# Antibody mutants against a mycobacterial C40 family peptidase

Target, a C40 family peptidase from *Mycobacterium*: MPPGRGGQAVQAALSKLGRPYVWGAKGPSAFDCSGLTGWAWRQAGVQLGPDTYTQVNQGVAVPPGEVRAGDLIFPKASYDGRGPGHVMLAISSTQVVHAPQTGDVVRIAPMPPGFIARRPVAT

Starting antibody Fv, numbered sequentially along its heavy and light chains: VH: EVQLVQSGAEVKKPGESLKISCKGSGYDITKDAIGWVRQMPGKGLEWMGIIDLKHSVTRYSPSFQGQVTISADKSISTAYLQWSSLKASDTAMYYCARMVQIGERDIYFDYWGQGTLVTVSS VL: QSVLTQPPSVSGAPGQRVTISCTGSSSLNLDRVYVHWYQQLPGTAPKLLIYGDNKRASGVPDRFSGSKSGTSASLAITGLQSEDEADYYCQSVLLSEYVIVFGGGTKLTVL

A model of the two together, with the target as the first chain:
């Protein structure tokens, strides 16, 4: 069966493993954190906002125990009192793909221990 | 201990090319980007662009896109700023600075090079 | 016009307190981003003074402090000394365009 929109977004993000992180980059050759999630979901036909502050308010809220492929993951440790400083894309309930920081690349990482999750929906 | 050392002052004529350098030492160059900042005579600071030295990936300010080339040689920890054809309006002090990023909303420059004065006159 | 607005100049006598403001335009909401401050002594490169709104860089005396409220940030200098005479720049980011922006600078004169 073909993947759902979340699975399509994950496939798109995984095709970019190893691409450099650059602040303000939105793909296809380099990404920042919200640039990767935005680019990945655009491949699945869903438009996300350009930064973590916008993306954290899009889609529907997802309880942590219900996270699935394609959900946006906002680590609580990245919050600064004004909203999240980072966003990741769930591969599964236990793994994410993200563009982490300057000097690093798009890579897979464990699901963070505390997070807010959002499920993008078609508009 | 962290140092950014820039190449020396340049006096050029309009139409000439120029490449100036910024060499970093005392830190892990692969963890941070280098930014370039212009200061025209008697004016303020203007961000020109950034480069990730590890991957040689650049991002330009819209005002400078297509006006300059930012590049790097990570094997010698050096970033470059270059012009293919200088104009008199390029007369300015040019700084490199190490960019520190803490999330997407917290970006600052913690160490600055000494500056390279570029004078372009006929 | 300018995305970050600073007064062009401020002055104070030795020992006094001065403040330098940095105000975001309608396009830049300072309470969603961080403000940083740089000191540029005459003939020298800028030096990081304050980062993350209110944190002092290494080696910066505690008579320098930063604060932010709403759309305005402020650098305060107490116990003003003649070596504080410099240009001061605030800096932040414009997230709508992902551009790093500096204020126009403030020349501090010590009387």
């Amino acid at each position: 069966m073909p993947p759902g929109r979340g699975g399509q977004a994950v496939q798109a993000a995984l095709s970019k493993l190893g691409r450099p992180y650059v602040w303000g980059a939105k793909g296809p050759s380099a990404f920042d954190c919200s640039g990767l999630t935005g680019w990945a979901w655009r491949q699945a036909g869903v438009q996300l906002g350009p930064d973590t502050y916008t993306q954290v308010n899009q889609g529907v809220a997802v309880p942590p125990g219900e996270v699935r492929a394609g959900d946006l993951i906002f680590p609580k440790a990245s919050y600064d009192g004004r909203g999240p400083g980072h966003v990741m894309l769930a591969i599964s309930s236990t793994q994410v793909v993200h563009a982490p920081q300057t000097g690093d690349v798009v890579r897979i990482a464990p699901m963070p221990p505390g997070f807010i999750a959002r499920r993008p929906v078609a508009t | 201990e962290v140092q950014l050392v820039q190449s020396g002052a340049e006096v050029k004529k309009p139409g000439e090319s120029l490449k100036i350098s910024c060499k970093g030492s005392g830190y892990d160059i692969t963890k941070d980007a280098i930014g370039w900042v212009r200061q025209m005579p008697g004016k303020g600071l203007e961000w020109m662009g950034i480069i990730d030295l590890k991957h040689s990936v650049t991002r330009y300010s819209p005002s400078f896109q297509g006006q300059v080339t930012i590049s790097a040689d990570k094997s010698i920890s050096t970033a470059y700023l270059q012009w293919s054809s200088l104009k008199a309006s390029d007369t300015a002090m040019y700084y490199c600075a190490r960019m520190v990023q803490i999330g997407e909303r917290d970006i600052y420059f913690d160490y600055w090079g000494q500056g390279t004065l570029v004078t372009v006159s006929s | 016009q300018s995305v970050l607005t600073q007064p062009p100049s401020v002055s104070g006598a030795p020992g006094q307190r001065v403040t330098i403001s940095c105000t975001g335009s309608s396009s830049l909401n300072l309470d969603r981003v961080y403000v940083h401050w740089y000191q540029q002594l005459p003939g020298t490169a800028p030096k990081l003074l304050i980062y993350g709104d209110n944190k002092r860089a290494s080696g910066v005396p505690d008579r320098f402090s930063g604060s932010k409220s709403g759309t305005s940030a402020s650098l305060a200098i107490t116990g003003l000394q003649s070596e504080d005479e410099a240009d001061y720049y605030c800096q932040s980011v414009l997230l709508s365009e992902y551009v790093i922006v500096f204020g126009g600078g403030t020349k501090l004169t010590v009387l």

All structures and outcomes here are computed predictions, untested by experiment.

## 1. Heavy p.Gln101Asn

Heavy p.Gln101Asn is predicted to be tolerated, with no clear gain, so the starting design remains the running best. In CDR-H3, glutamine hydrogen-bonds to target Tyr21 and Thr102 and rests against Tyr21 and Trp23. The shorter asparagine keeps only the Tyr21 bond and Trp23 packing. A new hydrogen bond from heavy Arg59 to the target's Trp23 backbone may offset the losses.

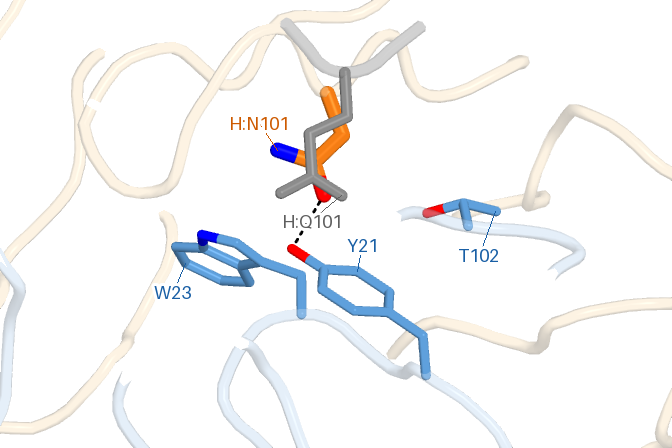
Heavy p.Gln101Asn, with the old side chain gray, the new one orange, and target Tyr21, Trp23 and Thr102 blue. Each close-up shows one of several predicted models, with close polar atoms joined by dashes; a bond that most other predictions lack is treated as absent in the text.

## 2. Light p.Tyr34Gln and p.Asp53Ser

Together, light p.Tyr34Gln and p.Asp53Ser give a far poorer predicted binder and are dropped. In the running best, Tyr34 of CDR-L1 lies against target Asp80 and hydrogen-bonds to it, while Asp53 of CDR-L2 forms a salt bridge with target Arg82. The mutant cannot be placed reliably on the target. Losing the ring, the charge or both could be responsible.

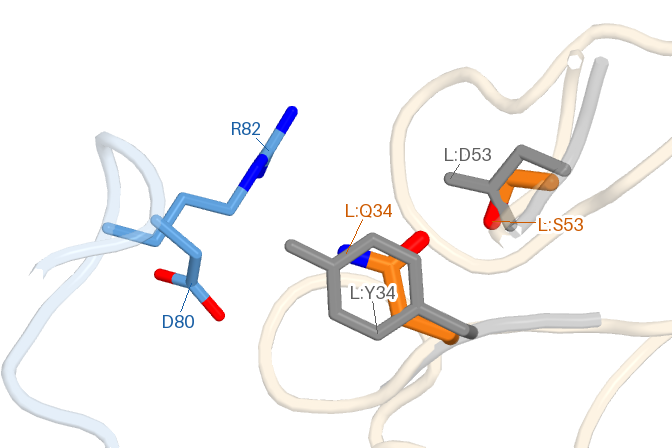
Light p.Tyr34Gln and p.Asp53Ser with target Asp80 and Arg82.

## 3. Heavy p.Arg59Met

The heavy p.Arg59Met mutant scores far below the running best and is discarded. This CDR-H2 arginine lies across target Val22 and Gly24. Methionine is also long and flexible, yet yields no trustworthy binding geometry, suggesting that arginine's charged, hydrogen-bonding tip matters too.

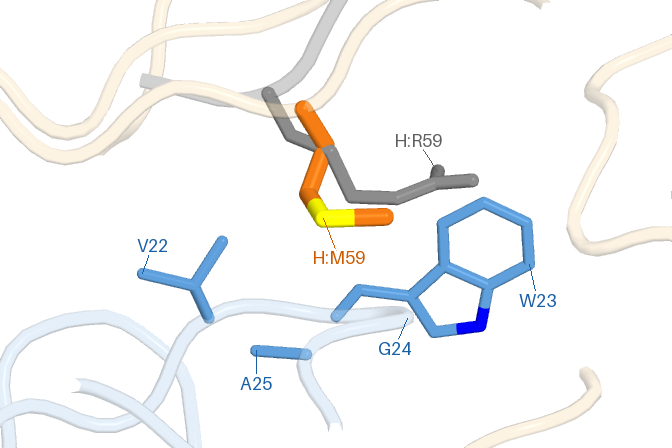
Heavy p.Arg59Met beside target Val22, Trp23, Gly24 and Ala25.

## 4. Heavy p.Ala33Leu

With heavy p.Ala33Leu, the antibody is predicted to bind more weakly, so alanine stays. Either residue at this CDR-H1 position only grazes target Thr102, and the larger leucine adds no real packing of its own. Heavy Met99 gains contact with target Trp23, so the contacts leave the decline unexplained.

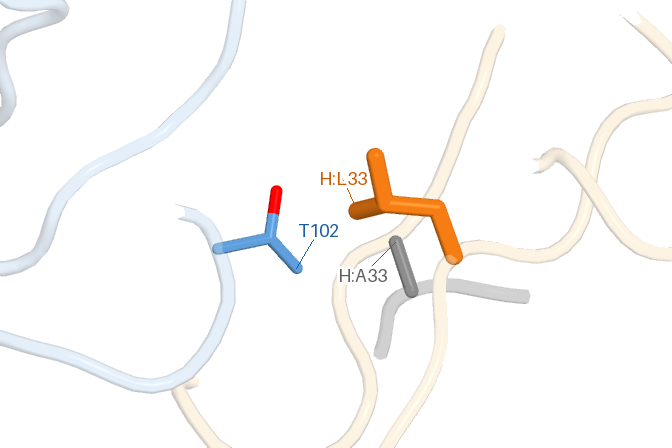
Heavy p.Ala33Leu near target Thr102.

## 5. Light p.Arg32Asn

Light p.Arg32Asn scores about level with the running best and is not adopted. Both side chains sit against target Tyr53 from CDR-L1. Because a short, neutral amide preserves that contact, arginine's length and charge seem dispensable in this background.

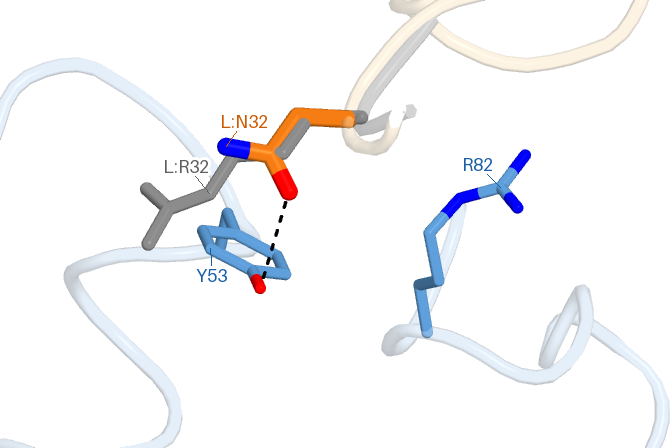
Light p.Arg32Asn with target Tyr53 and Arg82.

## 6. Light p.Val99Trp

Light p.Val99Trp is predicted to be damaging and is set aside. The CDR-L3 valine makes only marginal contact with target Trp23, and the mutant's position on the target is uncertain. A bulky indole might disturb the flanking light Tyr98 and Ile100, which both press against that target tryptophan.

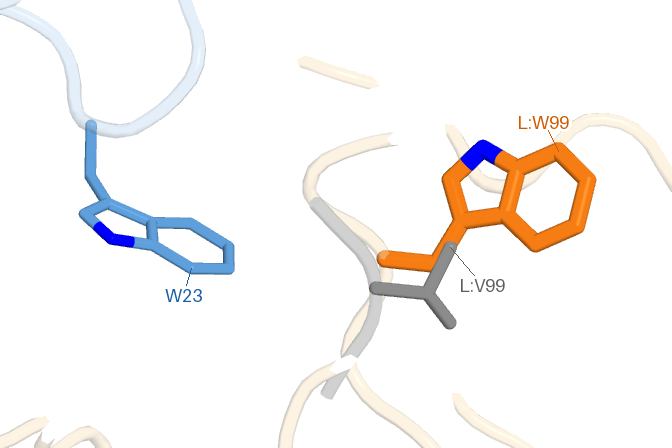
Light p.Val99Trp near target Trp23.

## 7. Heavy p.Arg105His

The heavy p.Arg105His mutant is a better predicted binder and becomes the running best. The CDR-H3 arginine forms a salt bridge with target Asp80 and hydrogen-bonds to the backbone of Gly83 and Pro84. Histidine instead settles against target Asp51 and Tyr53, with a backbone hydrogen bond to Trp23.

Elsewhere, heavy Lys54 meets target Gly103, heavy Arg59 bonds to the target's Trp23 backbone, and heavy Glu104 trades its backbone bond to target Trp23 for contact with Gly85. Heavy Gln101 loses its packing with target Tyr21 and its bond to Thr102. The compact ring may seat the loop well enough to outweigh the lost salt bridge.

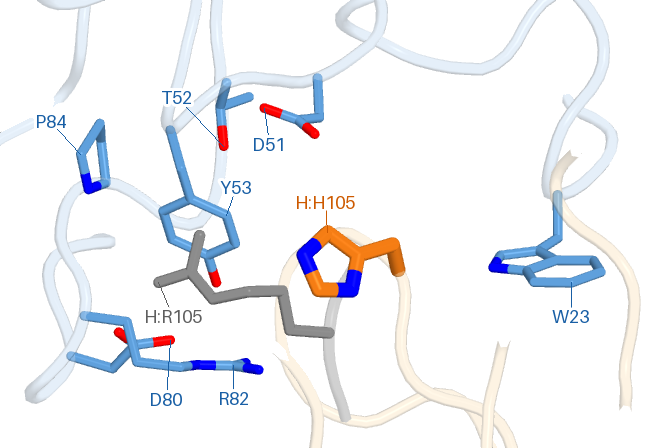
Heavy p.Arg105His among target Trp23, Asp51, Thr52, Tyr53, Asp80, Arg82 and Pro84.

## 8. Heavy p.Asp106Glu and light p.Tyr34Asp

The pairing of heavy p.Asp106Glu with light p.Tyr34Asp underperforms in silico, and neither is kept. In the running best, target Arg82 forms a salt bridge with Asp106 of CDR-H3 and leans on light Tyr34. In the mutant, light Asp34 takes over the bridge, while heavy Glu106 finds no lasting target contact.

Heavy His105 also loses its backbone bond to target Trp23 and its packing with Asp51, although heavy Glu104 gains bonds to target Trp23 and Thr52. Relocating a salt bridge apparently need not preserve its value, but neither mutation can be blamed alone.

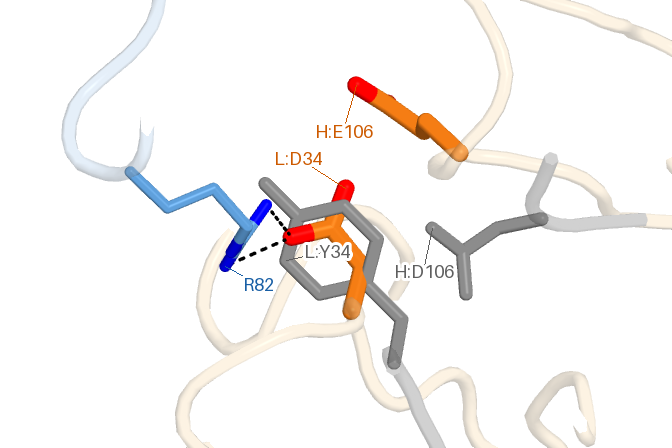
Light p.Tyr34Asp and heavy p.Asp106Glu around target Arg82.

## 9. Heavy p.Ile107Val

Heavy p.Ile107Val is predicted to be advantageous and joins heavy His105 in the running best. Valine, a carbon smaller, preserves this CDR-H3 position's hydrophobic contact with target Trp23. Heavy Arg59 gains a hydrogen bond to the target's Gly24 backbone, and light Leu95 and Tyr98 reach target Tyr53 and Asp51, respectively.

Heavy Ile50 leaves target Trp23, and heavy Glu104 loses its bond to target Ser34 but escapes the like charge of Asp32. The smaller side chain may let the surrounding loops settle more comfortably.

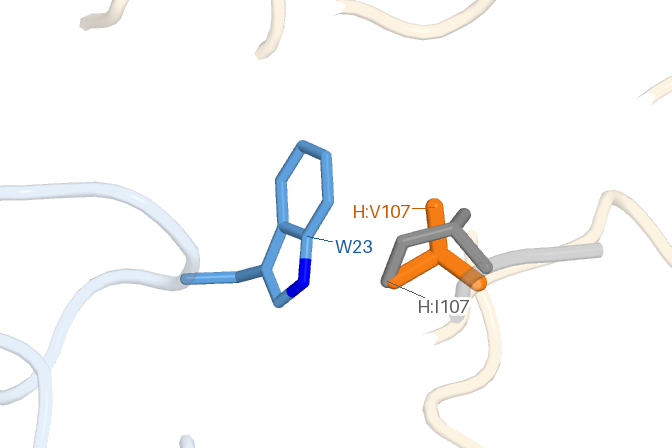
Heavy p.Ile107Val against target Trp23.

## 10. Heavy p.Asp32Gly

Predicted binding is essentially unchanged by heavy p.Asp32Gly, which is not carried forward. Aspartate and glycine alike merely brush target Thr102 from CDR-H1, so the acid seems to contribute little. Heavy His105 loses a hydrogen bond to the target's Thr52 backbone at no evident cost.

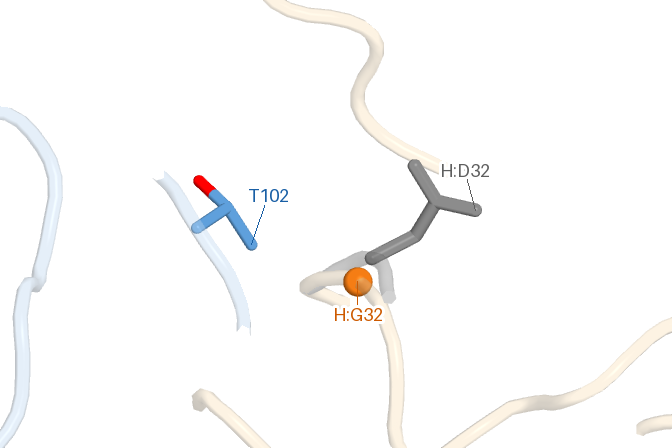
Heavy p.Asp32Gly near target Thr102.

## 11. Light p.Ile100Tyr

The light p.Ile100Tyr mutant is predicted to bind far more weakly, and isoleucine is retained. This CDR-L3 residue belongs to the hydrophobic cluster around target Trp23. No dependable complex emerges with tyrosine, whose larger, rigid ring and polar hydroxyl may not fit there.

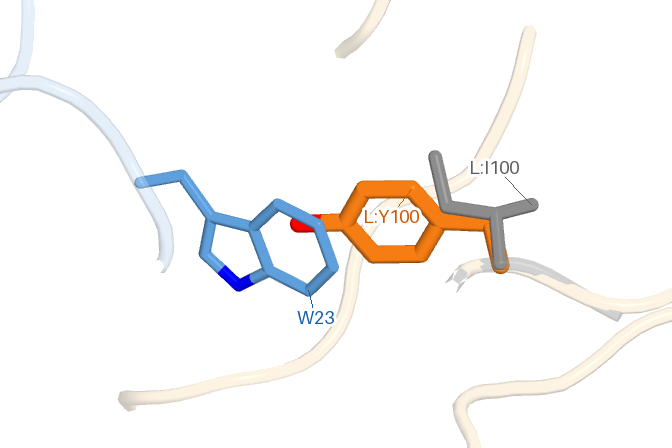
Light p.Ile100Tyr, overlaid on the earlier design's pose, with target Trp23.

## 12. Heavy p.Gln101Met

Heavy p.Gln101Met scores below the running best and is left out. Glutamine hydrogen-bonds to target Tyr21 and touches Trp23, whereas methionine lies against both rings without the bond. Light Leu95 and Tyr98 also lose their respective contacts with target Tyr53 and Asp51. Since asparagine keeps the bond and is tolerated in mutant 1, an amide appears to suit this position better than a hydrophobic chain.

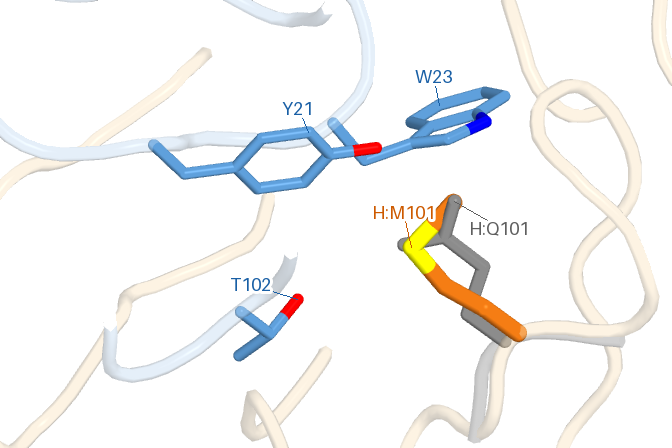
Heavy p.Gln101Met with target Tyr21, Trp23 and Thr102.

## 13. Heavy p.Arg59Ile and p.His105Lys

Combining heavy p.Arg59Ile and p.His105Lys is predicted to be severely damaging, so the running best stands. Isoleucine still touches target Gly24 and Ala25 but lacks arginine's Val22 contact and its hydrogen bonds to the Trp23 and Gly24 backbone. Lysine keeps histidine's backbone bond to target Trp23 and contact with Tyr53, but lets go of Asp51 and Thr52.

Heavy Lys54 and Val57 also part from target Gly103 and Pro20, respectively. Mutant 3 makes the missing arginine a plausible cause, though lysine's share cannot be separated.

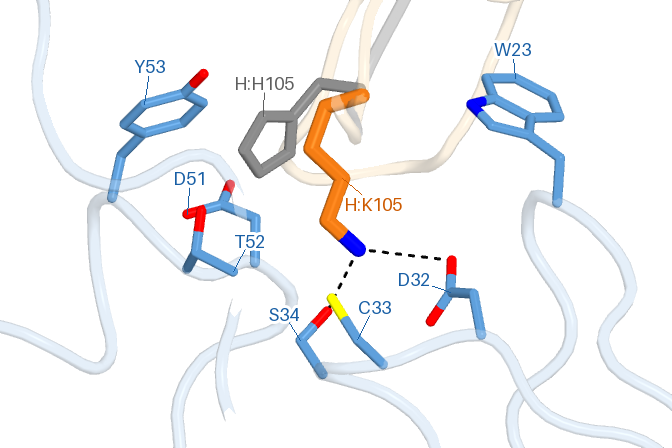
Heavy p.His105Lys with target Trp23, Asp32, Cys33, Ser34, Asp51, Thr52 and Tyr53.

## 14. Heavy p.Gln101Asn and p.Gly103Ser

The mutant carrying heavy p.Gln101Asn and p.Gly103Ser far outperforms the running best in silico, and both mutations are kept. Asparagine retains glutamine's bond to target Tyr21 and contact with Trp23, adding Tyr21 packing and a hydrogen bond to Thr102. Nearby in CDR-H3, serine rests against target Gly85, where glycine has no consistent contact.

Heavy Glu104 gives up target Gly85 but gains a salt bridge with Lys26 and a backbone bond to Trp23, while heavy His105 loses backbone-mediated bonds with target Trp23 and Thr52. Asparagine alone is neutral in mutant 1, so serine may help by restraining the loop. The backgrounds differ, however, and serine is never tried alone, so the credit belongs to the pair.

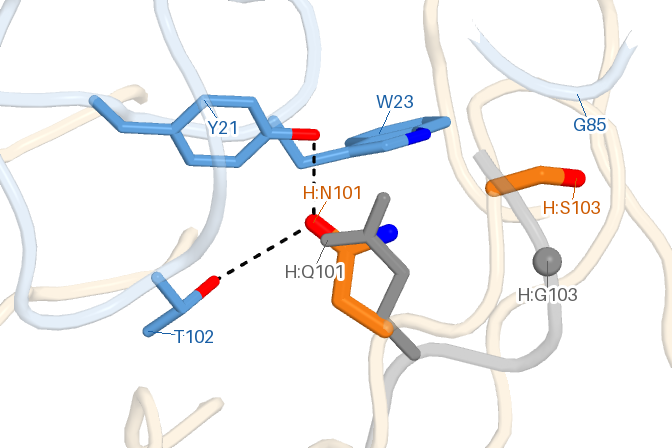
Heavy p.Gln101Asn and p.Gly103Ser with target Tyr21, Trp23, Gly85 and Thr102.

## What the target wants from a binder

The top-ranked design is mutant 14, a far better predicted binder than the start, with a confidently modelled interface. It carries heavy p.Gln101Asn, p.Gly103Ser, p.Arg105His and p.Ile107Val, all in CDR-H3.

Its sequence: VH: EVQLVQSGAEVKKPGESLKISCKGSGYDITKDAIGWVRQMPGKGLEWMGIIDLKHSVTRYSPSFQGQVTISADKSISTAYLQWSSLKASDTAMYYCARMVNISEHDVYFDYWGQGTLVTVSS VL: QSVLTQPPSVSGAPGQRVTISCTGSSSLNLDRVYVHWYQQLPGTAPKLLIYGDNKRASGVPDRFSGSKSGTSASLAITGLQSEDEADYYCQSVLLSEYVIVFGGGTKLTVL

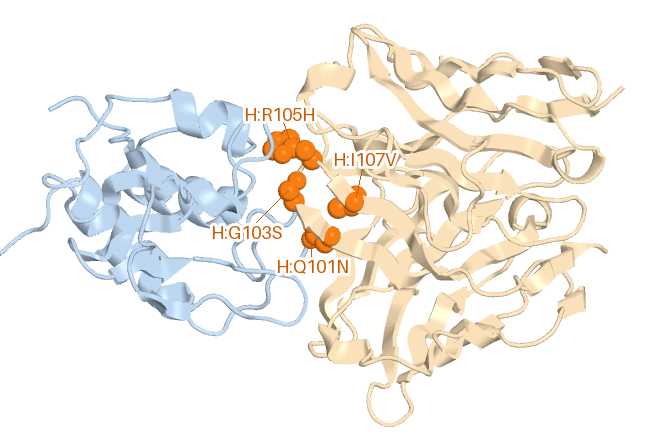
The whole final complex, with the target pale blue, the antibody pale orange and side chains that differ from the start as orange spheres.

The predictions favor a snug, largely hydrophobic cradle for target Trp23, built from heavy Ile50, Met99 and Val107 and light Val93, Tyr98 and Ile100. Modest aliphatic side chains suit heavy position 107 and light position 100.

Around this core, they favor polar side chains that also pack. Heavy Arg59 follows target Val22 to Ala25 and bonds to the backbone there, while heavy His105 lays a compact ring against target Asp51 and Tyr53. An amide at heavy position 101 bonds to target Tyr21 and fares best as asparagine paired with heavy Ser103. Facing target Asp80 and Arg82, the aromatic light Tyr34 and acidic light Asp53 look worth keeping, although neither is varied alone.

The predictions disfavor extra bulk at heavy position 33 and light positions 99 and 100, and hydrophobic replacements at heavy positions 59 and 101. Position 32 in each chain appears more forgiving, accepting a smaller, neutral residue with little predicted change.